User: The target is the DUF4242 domain-containing protein from Pseudoxanthomonas winnipegensis.

Target sequence: MLLRRVTPCKTVRATIRLPRVHATSFEEAIVPKYVIERDIPGAGKLTPAELNGISQQSCSVLHGMGPQIQWLHSYVTDDKIYCVYIAPDEASVREHAAKGGFPANSVAQVRTVIDPTTAEA

Starting antibody Fv, with heavy (HC) and light (LC) chains each numbered sequentially: VH: QVQLQQSGGGLVQPGGSMKIFCAASGFEFEYILMDWVRQSPEKGLEWVAEIGIGSRSDETYYAESVKGRFTITRDDSKSRMSLQMNSLRAEDTGIYYCSGKYNALPYWGQGTTVTVSS VL: DIQLTQTPLSLPVSLGDQASISCRSSQSDPNGILSFLLHWYLQKPGQSPKLLIYKASSRFSGVPDRFSGSGSGTDFTLKISSVEAEDLGVYFCSQSKDRLTFGGGTKLEIK

Predicted structure:
Amino acid sequence: MLLRRVTPCKTVRATIRLPRVHATSFEEAIVPKYVIERDIPGAGKLTPAELNGISQQSCSVLHGMGPQIQWLHSYVTDDKIYCVYIAPDEASVREHAAKGGFPANSVAQVRTVIDPTTAEA
Amino acid sequence: QVQLQQSGGGLVQPGGSMKIFCAASGFEFEYILMDWVRQSPEKGLEWVAEIGIGSRSDETYYAESVKGRFTITRDDSKSRMSLQMNSLRAEDTGIYYCSGKYNALPYWGQGTTVTVSS
Amino acid sequence: DIQLTQTPLSLPVSLGDQASISCRSSQSDPNGILSFLLHWYLQKPGQSPKLLIYKASSRFSGVPDRFSGSGSGTDFTLKISSVEAEDLGVYFCSQSKDRLTFGGGTKLEIK
């Protein structure tokens, strides 16, 4: 049995650094995050091999598009996949989908993330 | 539904220039990945150029046979893509189609004929 | 780049015959990715290519069910269960797993 090396997507912990402006503060840009809903009937029955293939295609497209678009993770449900991406705009998310042959039925920009600690005043 | 309507084309002499256009309707053009494809009897269907969308709309890609001579551009405010073709050669003769991809489906324009002949 | 080889180049038929057209990729696709990005078109004289089958096996809206697509890996097939006069023309496959490429075409014509 041959162990095949999977080509991982590059994970870049990007700190966006602006040219030094000797004003009163250092600015860090927050890159937009998106949730994509994909209608894929039977998604919850995809085998590990099929998910591997879909993941490799996504990474191949991302490699060609460059580091400004990054796949964080996806949630696979019975008939849908919800993907979380960092991207400069919705258009980049839709270009990735077009190149990879993936549906992008809904694309929503994340405005904020909440968890139980948000309830603390 | 996405509809792609082409305009321009016609006869041009070798070494000449021409610009052809593709206008989209029925959808948000700014989210459609756009290509040019041409067809000739000698080479069949041949991809010519692609242009990215949104922040990537200055990312352009060309077939080797047209690099340096052709320029693809898009104007999302007019829902229109164009192809500027310079230094035209006889082998550029063919039917030029615009093609768009949206939500995993391809869409095609009706085609426009470009004839490069003396 | 991925080259697509169609066979046959010409397919003479009688009306009512079954027809089968092959599209073969120059590169292996062990994870089945190509099938998400392989499409079939029919081009009639004087017209643009019209989508018949997308993602290897899904019929486009309005395409009669006598058309079917199948295949995986490197080999894909378009079948017409009973050829009608309106089916005559040139068939193309395309892929966009890599740079967009097209098969050379298969002319479906009357014997």

Model: All structures and binding effects here are computed estimates, untested by experiment.

User: What happens with Y to F at HC position 31 and G to F at LC position 32?

Model: Predicted affinity increases, making this the current lead. In CDR-H1, F31 gives up tyrosine's hydrogen bond to target E90 but still rests against E90, A91 and R94, so the hydroxyl seems dispensable. LC 32 has no stable target contact before or after. The contacts don't explain the gain.

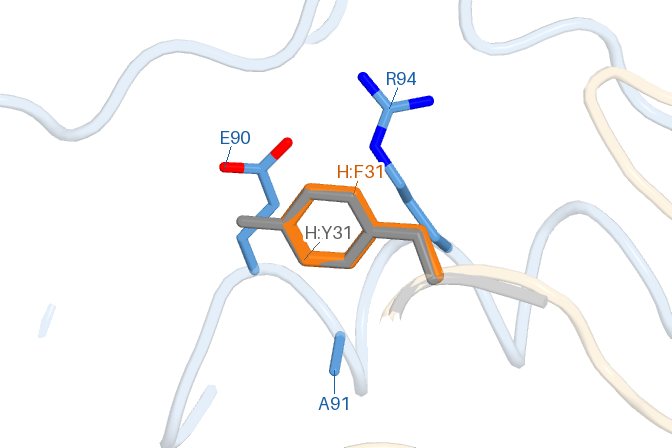
Y to F at HC position 31 beside target E90, A91 and R94, with the old side chain gray, the new orange and the target blue. Here and below, any dashes link polar atoms that lie close in one sampled model; a bond that most other predictions lack is treated as absent in the text.

User: Next are I to L at HC position 53, G to P at 54, A to S at 104, and K to R at LC position 55.

Model: This comes out behind in the prediction. HC S104 and LC R55 form hydrogen bonds to the target backbone, but HC L53 loses target R94 and HC S55 loses its backbone bond to D89. The rigid proline may distort CDR-H2.

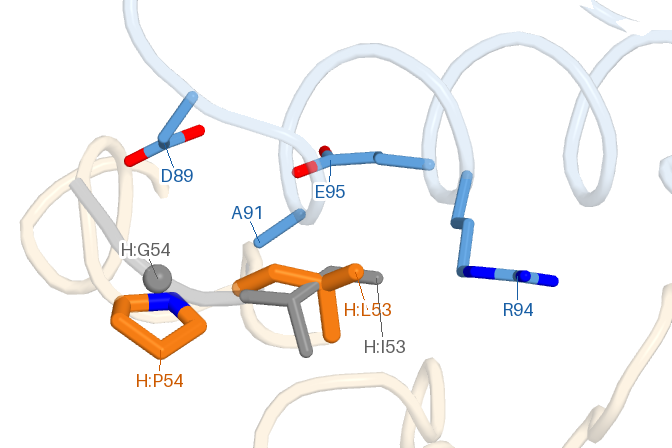
The HC 53 and 54 mutations near target D89, A91, R94 and E95.

User: How about N to Y at HC position 103 with L to R at LC position 37?

Model: Predicted binding is greatly reduced. LC R37 extends leucine's contact with target G100, adding hydrogen bonds to the K99 and G100 backbone. In CDR-H3, however, Y103 loses asparagine's contact with target P103 and its hydrogen bond to the backbone of target A104.

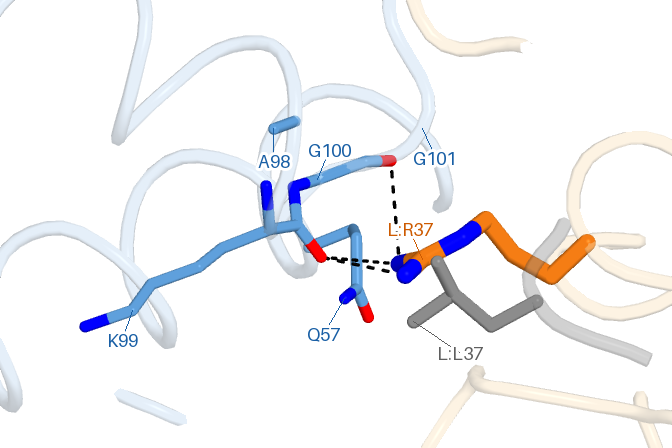
L to R at LC position 37 among target Q57 and A98 to G101.

User: And N to F at HC position 103 alone?

Model: It is predicted to bind far more weakly. The ring cannot make asparagine's hydrogen bond and only grazes the target, while neighboring HC A104 loses target F102 and P103. A small polar side chain probably seats CDR-H3 against this target loop.

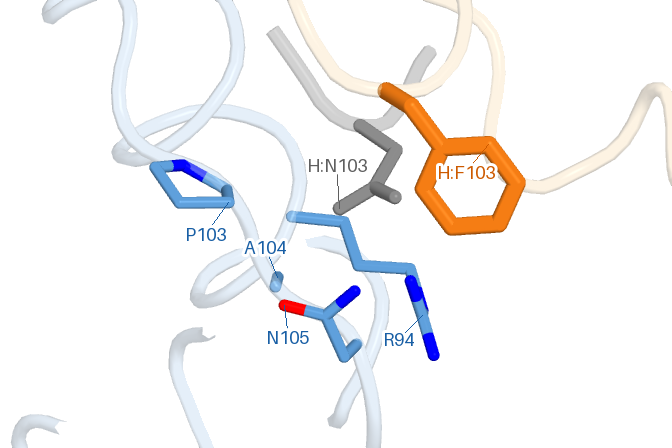
N to F at HC position 103 near target R94, P103, A104 and N105.

User: The next step combines G to K at HC position 52, R to G at 56, N to D at LC position 31 and F to D at 36.

Model: Predicted affinity decreases sharply, and the model cannot place the antibody reliably. In the current lead, HC R56 forms a salt bridge with target E95 and a hydrogen bond to the M65 backbone, while LC F36 covers G53 and I54. Removing these side chains could contribute.

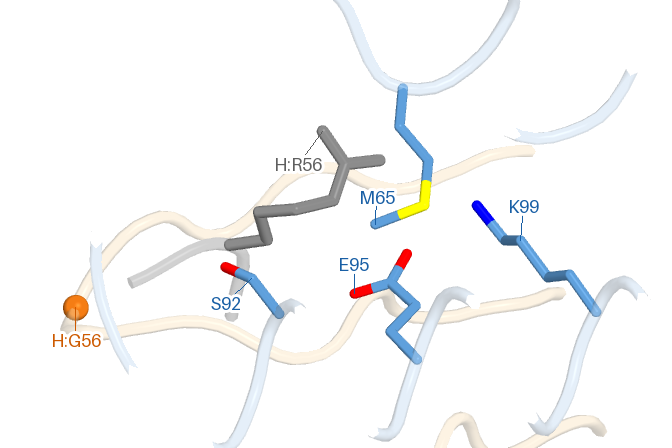
R to G at HC position 56, overlaid on the earlier pose, near target M65, S92, E95 and K99.

User: What about F to V at HC position 31, I to H at 53, Y to D at 102, and F to W at LC position 36?

Model: The variant falls far behind in the prediction, with no dependable binding position. HC F31 and I53 both lie against target A91 and R94 in the current lead, so shrinking one and making the other polar may weaken that helix contact.

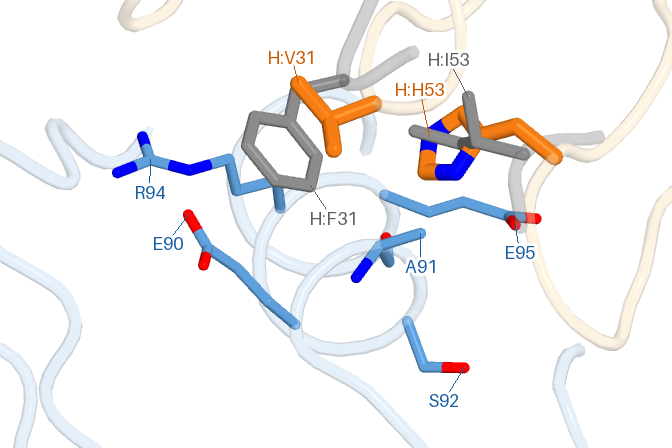
The HC 31 and 53 mutations beside target E90, A91, S92, R94 and E95.

User: Suppose we take N to T at HC position 103 and F to T at LC position 36.

Model: Predicted binding is reduced. Though polar, HC T103 misses the backbone bond to target A104, suggesting that asparagine's geometry matters. In CDR-L1, the smaller T36 loses target G53 and I54.

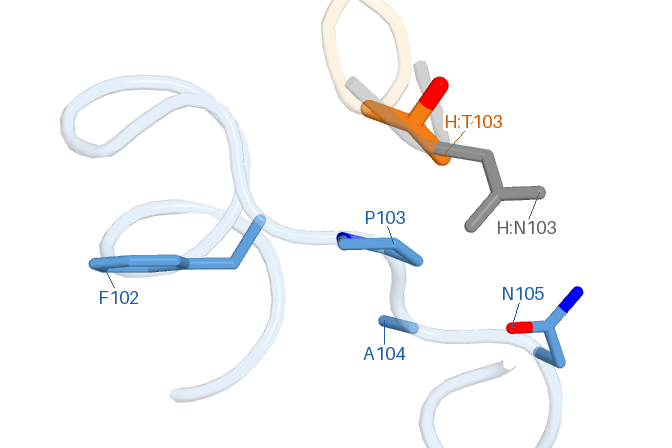
N to T at HC position 103 beside target F102 to N105.

User: What follows from S to I at HC position 55 and F to Y at LC position 36?

Model: The pair is predicted to bind more weakly. HC I55 trades serine's hydrogen bonds with target D89 and S92 for contact with P88, plausibly a poor exchange at this polar spot. LC Y36 keeps target I54 but loses G53.

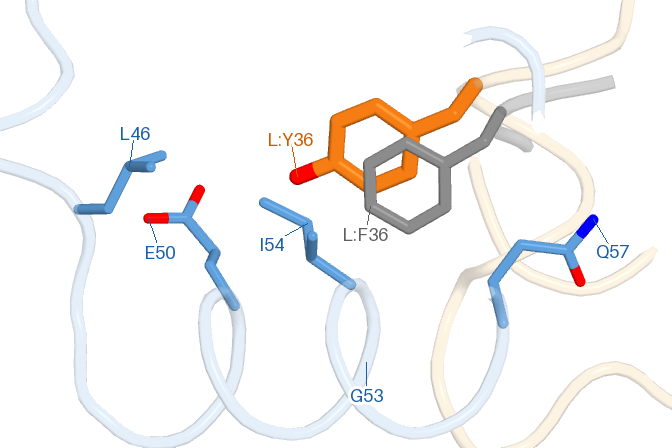
F to Y at LC position 36 near target L46, E50, G53, I54 and Q57.

User: Now consider E to I at HC position 50, R to I at 56, N to S at LC position 31 and L to I at 37.

Model: Predicted affinity drops steeply, and the binding arrangement is uncertain. Isoleucines cannot replace the salt bridges from HC E50 to target K99 and from HC R56 to E95, though the LC mutations may also matter.

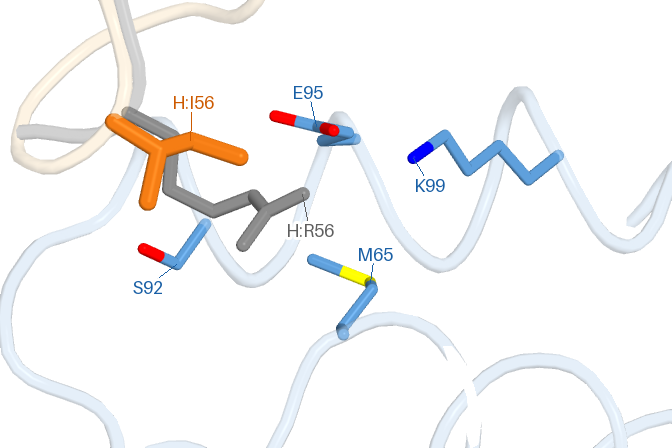
R to I at HC position 56, overlaid on the earlier pose, near target M65, S92, E95 and K99.

User: What does G to Y at HC position 52 do?

Model: It comes out far behind in the prediction. Where glycine only brushes target E95, tyrosine contacts E95 and hydrogen-bonds to K99. Yet HC L33 loses E95, and HC I53 and S55 lose hydrogen bonds to E95 and D89, respectively. The ring apparently crowds its neighbors out.

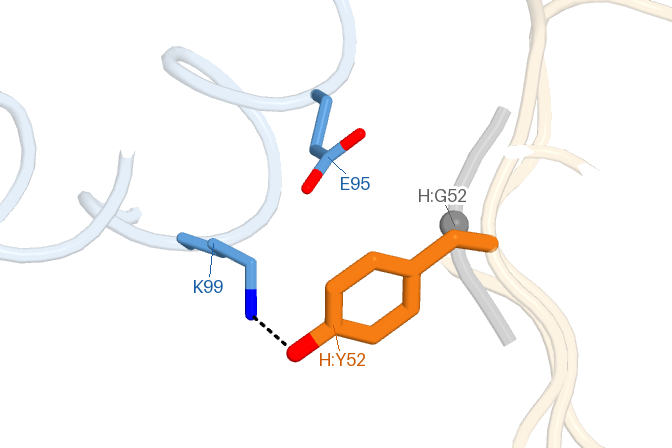
G to Y at HC position 52 beside target E95 and K99.

User: And L to V at HC position 33 with E to D at 50?

Model: Predicted affinity decreases. Both side chains shorten and lose target K99: V33 touches only E95 and A98, and D50 forms no salt bridge. Leaving that lysine unattended may be the cost.

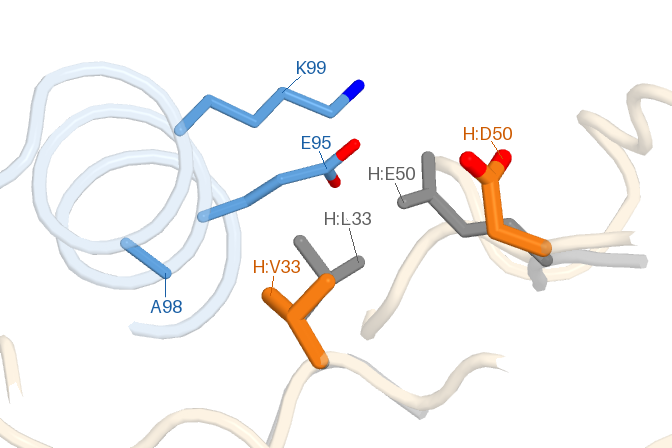
The HC 33 and 50 mutations near target E95, A98 and K99.

User: This step has L to W at HC position 33, R to S at 56, I to M at LC position 33 and F to W at 36.

Model: Predicted binding is reduced, and the antibody shifts on the target. LC M33 exchanges target Q56 for I54, and LC W36 reaches I40 and the G101 backbone. But HC W33 and S56 both lose target E95, and HC S55 loses its bonds to D89, which may outweigh those additions.

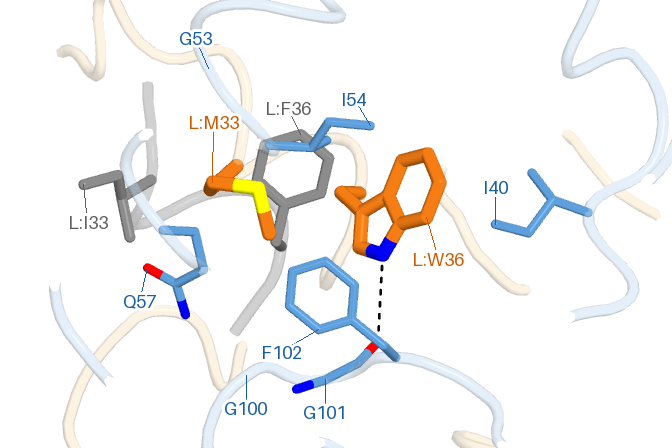
The LC 33 and 36 mutations among target I40, G53, I54, Q57 and G100 to F102.

User: What about I to L at HC position 53 by itself?

Model: It is predicted to bind more tightly and becomes the current lead. Leucine keeps target A91, R94 and E95, including the backbone bond to E95. No new contact explains the gain, though its shape may fit the helix better. The earlier setback involving L53 therefore probably arose from the accompanying mutations.

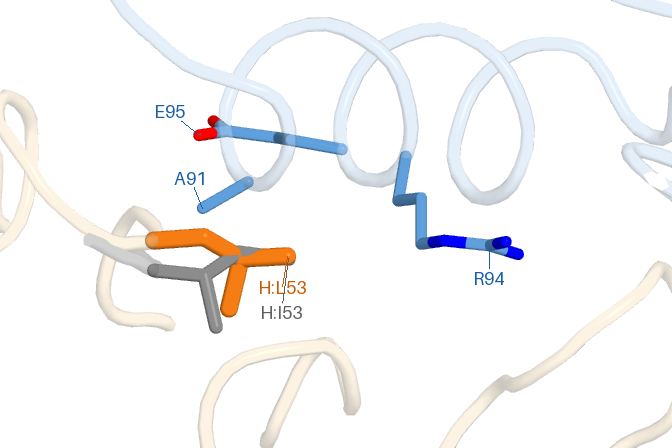
I to L at HC position 53 against target A91, R94 and E95.

User: How does E to Y at HC position 50 fare?

Model: The prediction puts it behind. Tyrosine replaces the salt bridge to target K99 with hydrogen bonds to E95 and K99, and HC L33 loses K99. The lost charge or added bulk could be responsible.

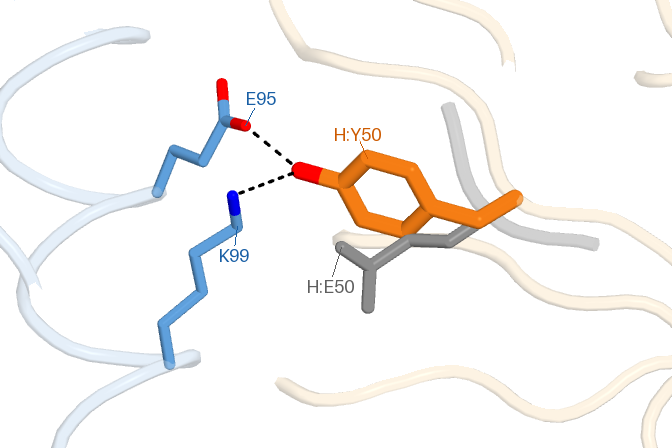
E to Y at HC position 50 near target E95 and K99.

User: And L to F at HC position 33?

Model: Predicted binding is essentially unchanged, so the current lead keeps leucine. Phenylalanine covers the same target residues, E95, A98 and K99.

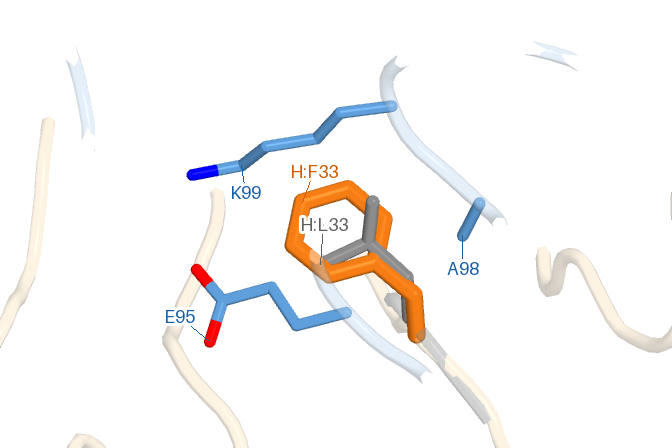
L to F at HC position 33 against target E95, A98 and K99.

User: Take F to D at HC position 31, L to Y at 53, N to H at 103, and F to I at LC position 36.

Model: This is predicted to bind much more weakly, without a trustworthy placement. HC D31 would put a negative charge near target E90, and HC 103 loses the asparagine that bonds to the target backbone. Individual effects cannot be separated.

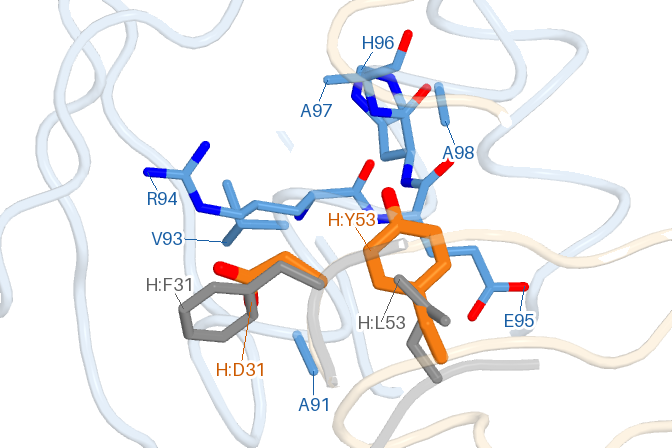
The HC 31 and 53 mutations, overlaid on the earlier pose, near target A91 and V93 to A98.

User: What about E to K at HC position 30, L to F at 33, E to D at 50 and L to M at 53?

Model: Predicted binding is improved, and all four join the current lead. HC F33 and M53 preserve their helix contacts, K30 still only skims target A91, and HC N103 gains target N105. HC D50 loses the salt bridge to K99, but F33, unlike the earlier valine, still touches that lysine, which may make the loss tolerable. No single mutation can be credited.

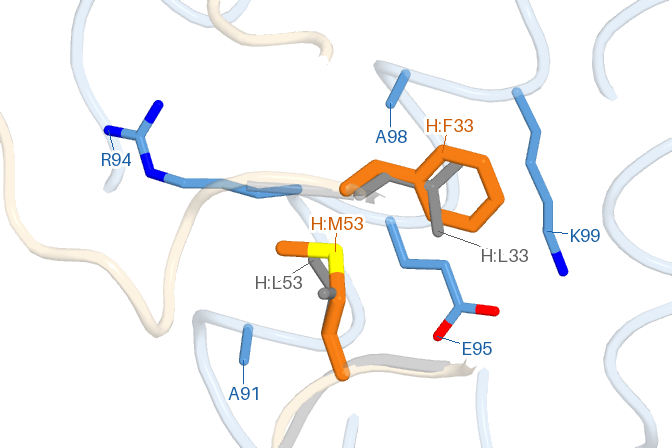
The HC 33 and 53 mutations against target A91, R94, E95, A98 and K99.

User: Which design is best overall, and what does this target want?

Model: That last design has a confidently modeled interface and is predicted to bind far more tightly than the start. It carries HC K30, F31, F33, D50 and M53, plus LC F32.

Final sequence: VH: QVQLQQSGGGLVQPGGSMKIFCAASGFEFKFIFMDWVRQSPEKGLEWVADIGMGSRSDETYYAESVKGRFTITRDDSKSRMSLQMNSLRAEDTGIYYCSGKYNALPYWGQGTTVTVSS VL: DIQLTQTPLSLPVSLGDQASISCRSSQSDPNFILSFLLHWYLQKPGQSPKLLIYKASSRFSGVPDRFSGSGSGTDFTLKISSVEAEDLGVYFCSQSKDRLTFGGGTKLEIK

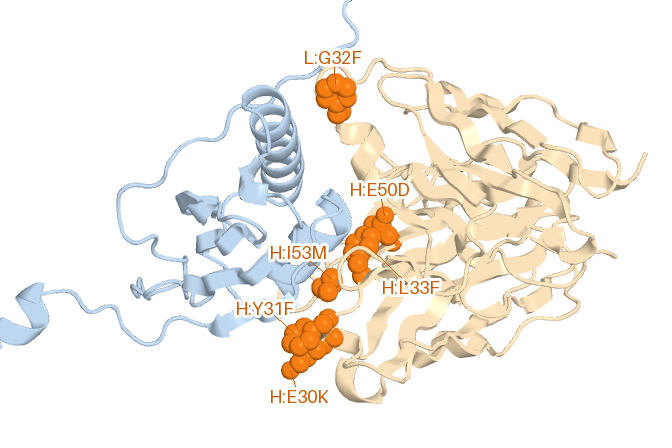
The final complex, with the target pale blue, the binder pale orange and side chains differing from the start as orange spheres.

The predictions favor hydrophobic side chains along the target helix from E90 to K99: F at HC 31, L or F at 33, and L or M at 53. Around them, they favor precisely placed polar groups: HC S55 for target D89, HC R56 for E95 and M65, and HC N103 for the backbone of target A104. LC F36 is best retained against target I54, although the evidence for it, HC S55 and HC R56 comes only from combined mutations.

An acidic residue at HC 50 is favored, but its salt bridge appears optional. Avoid bulk at HC 52 and aromatic rings at HC 50 or 103, and distrust new hydrogen bonds that displace existing contacts.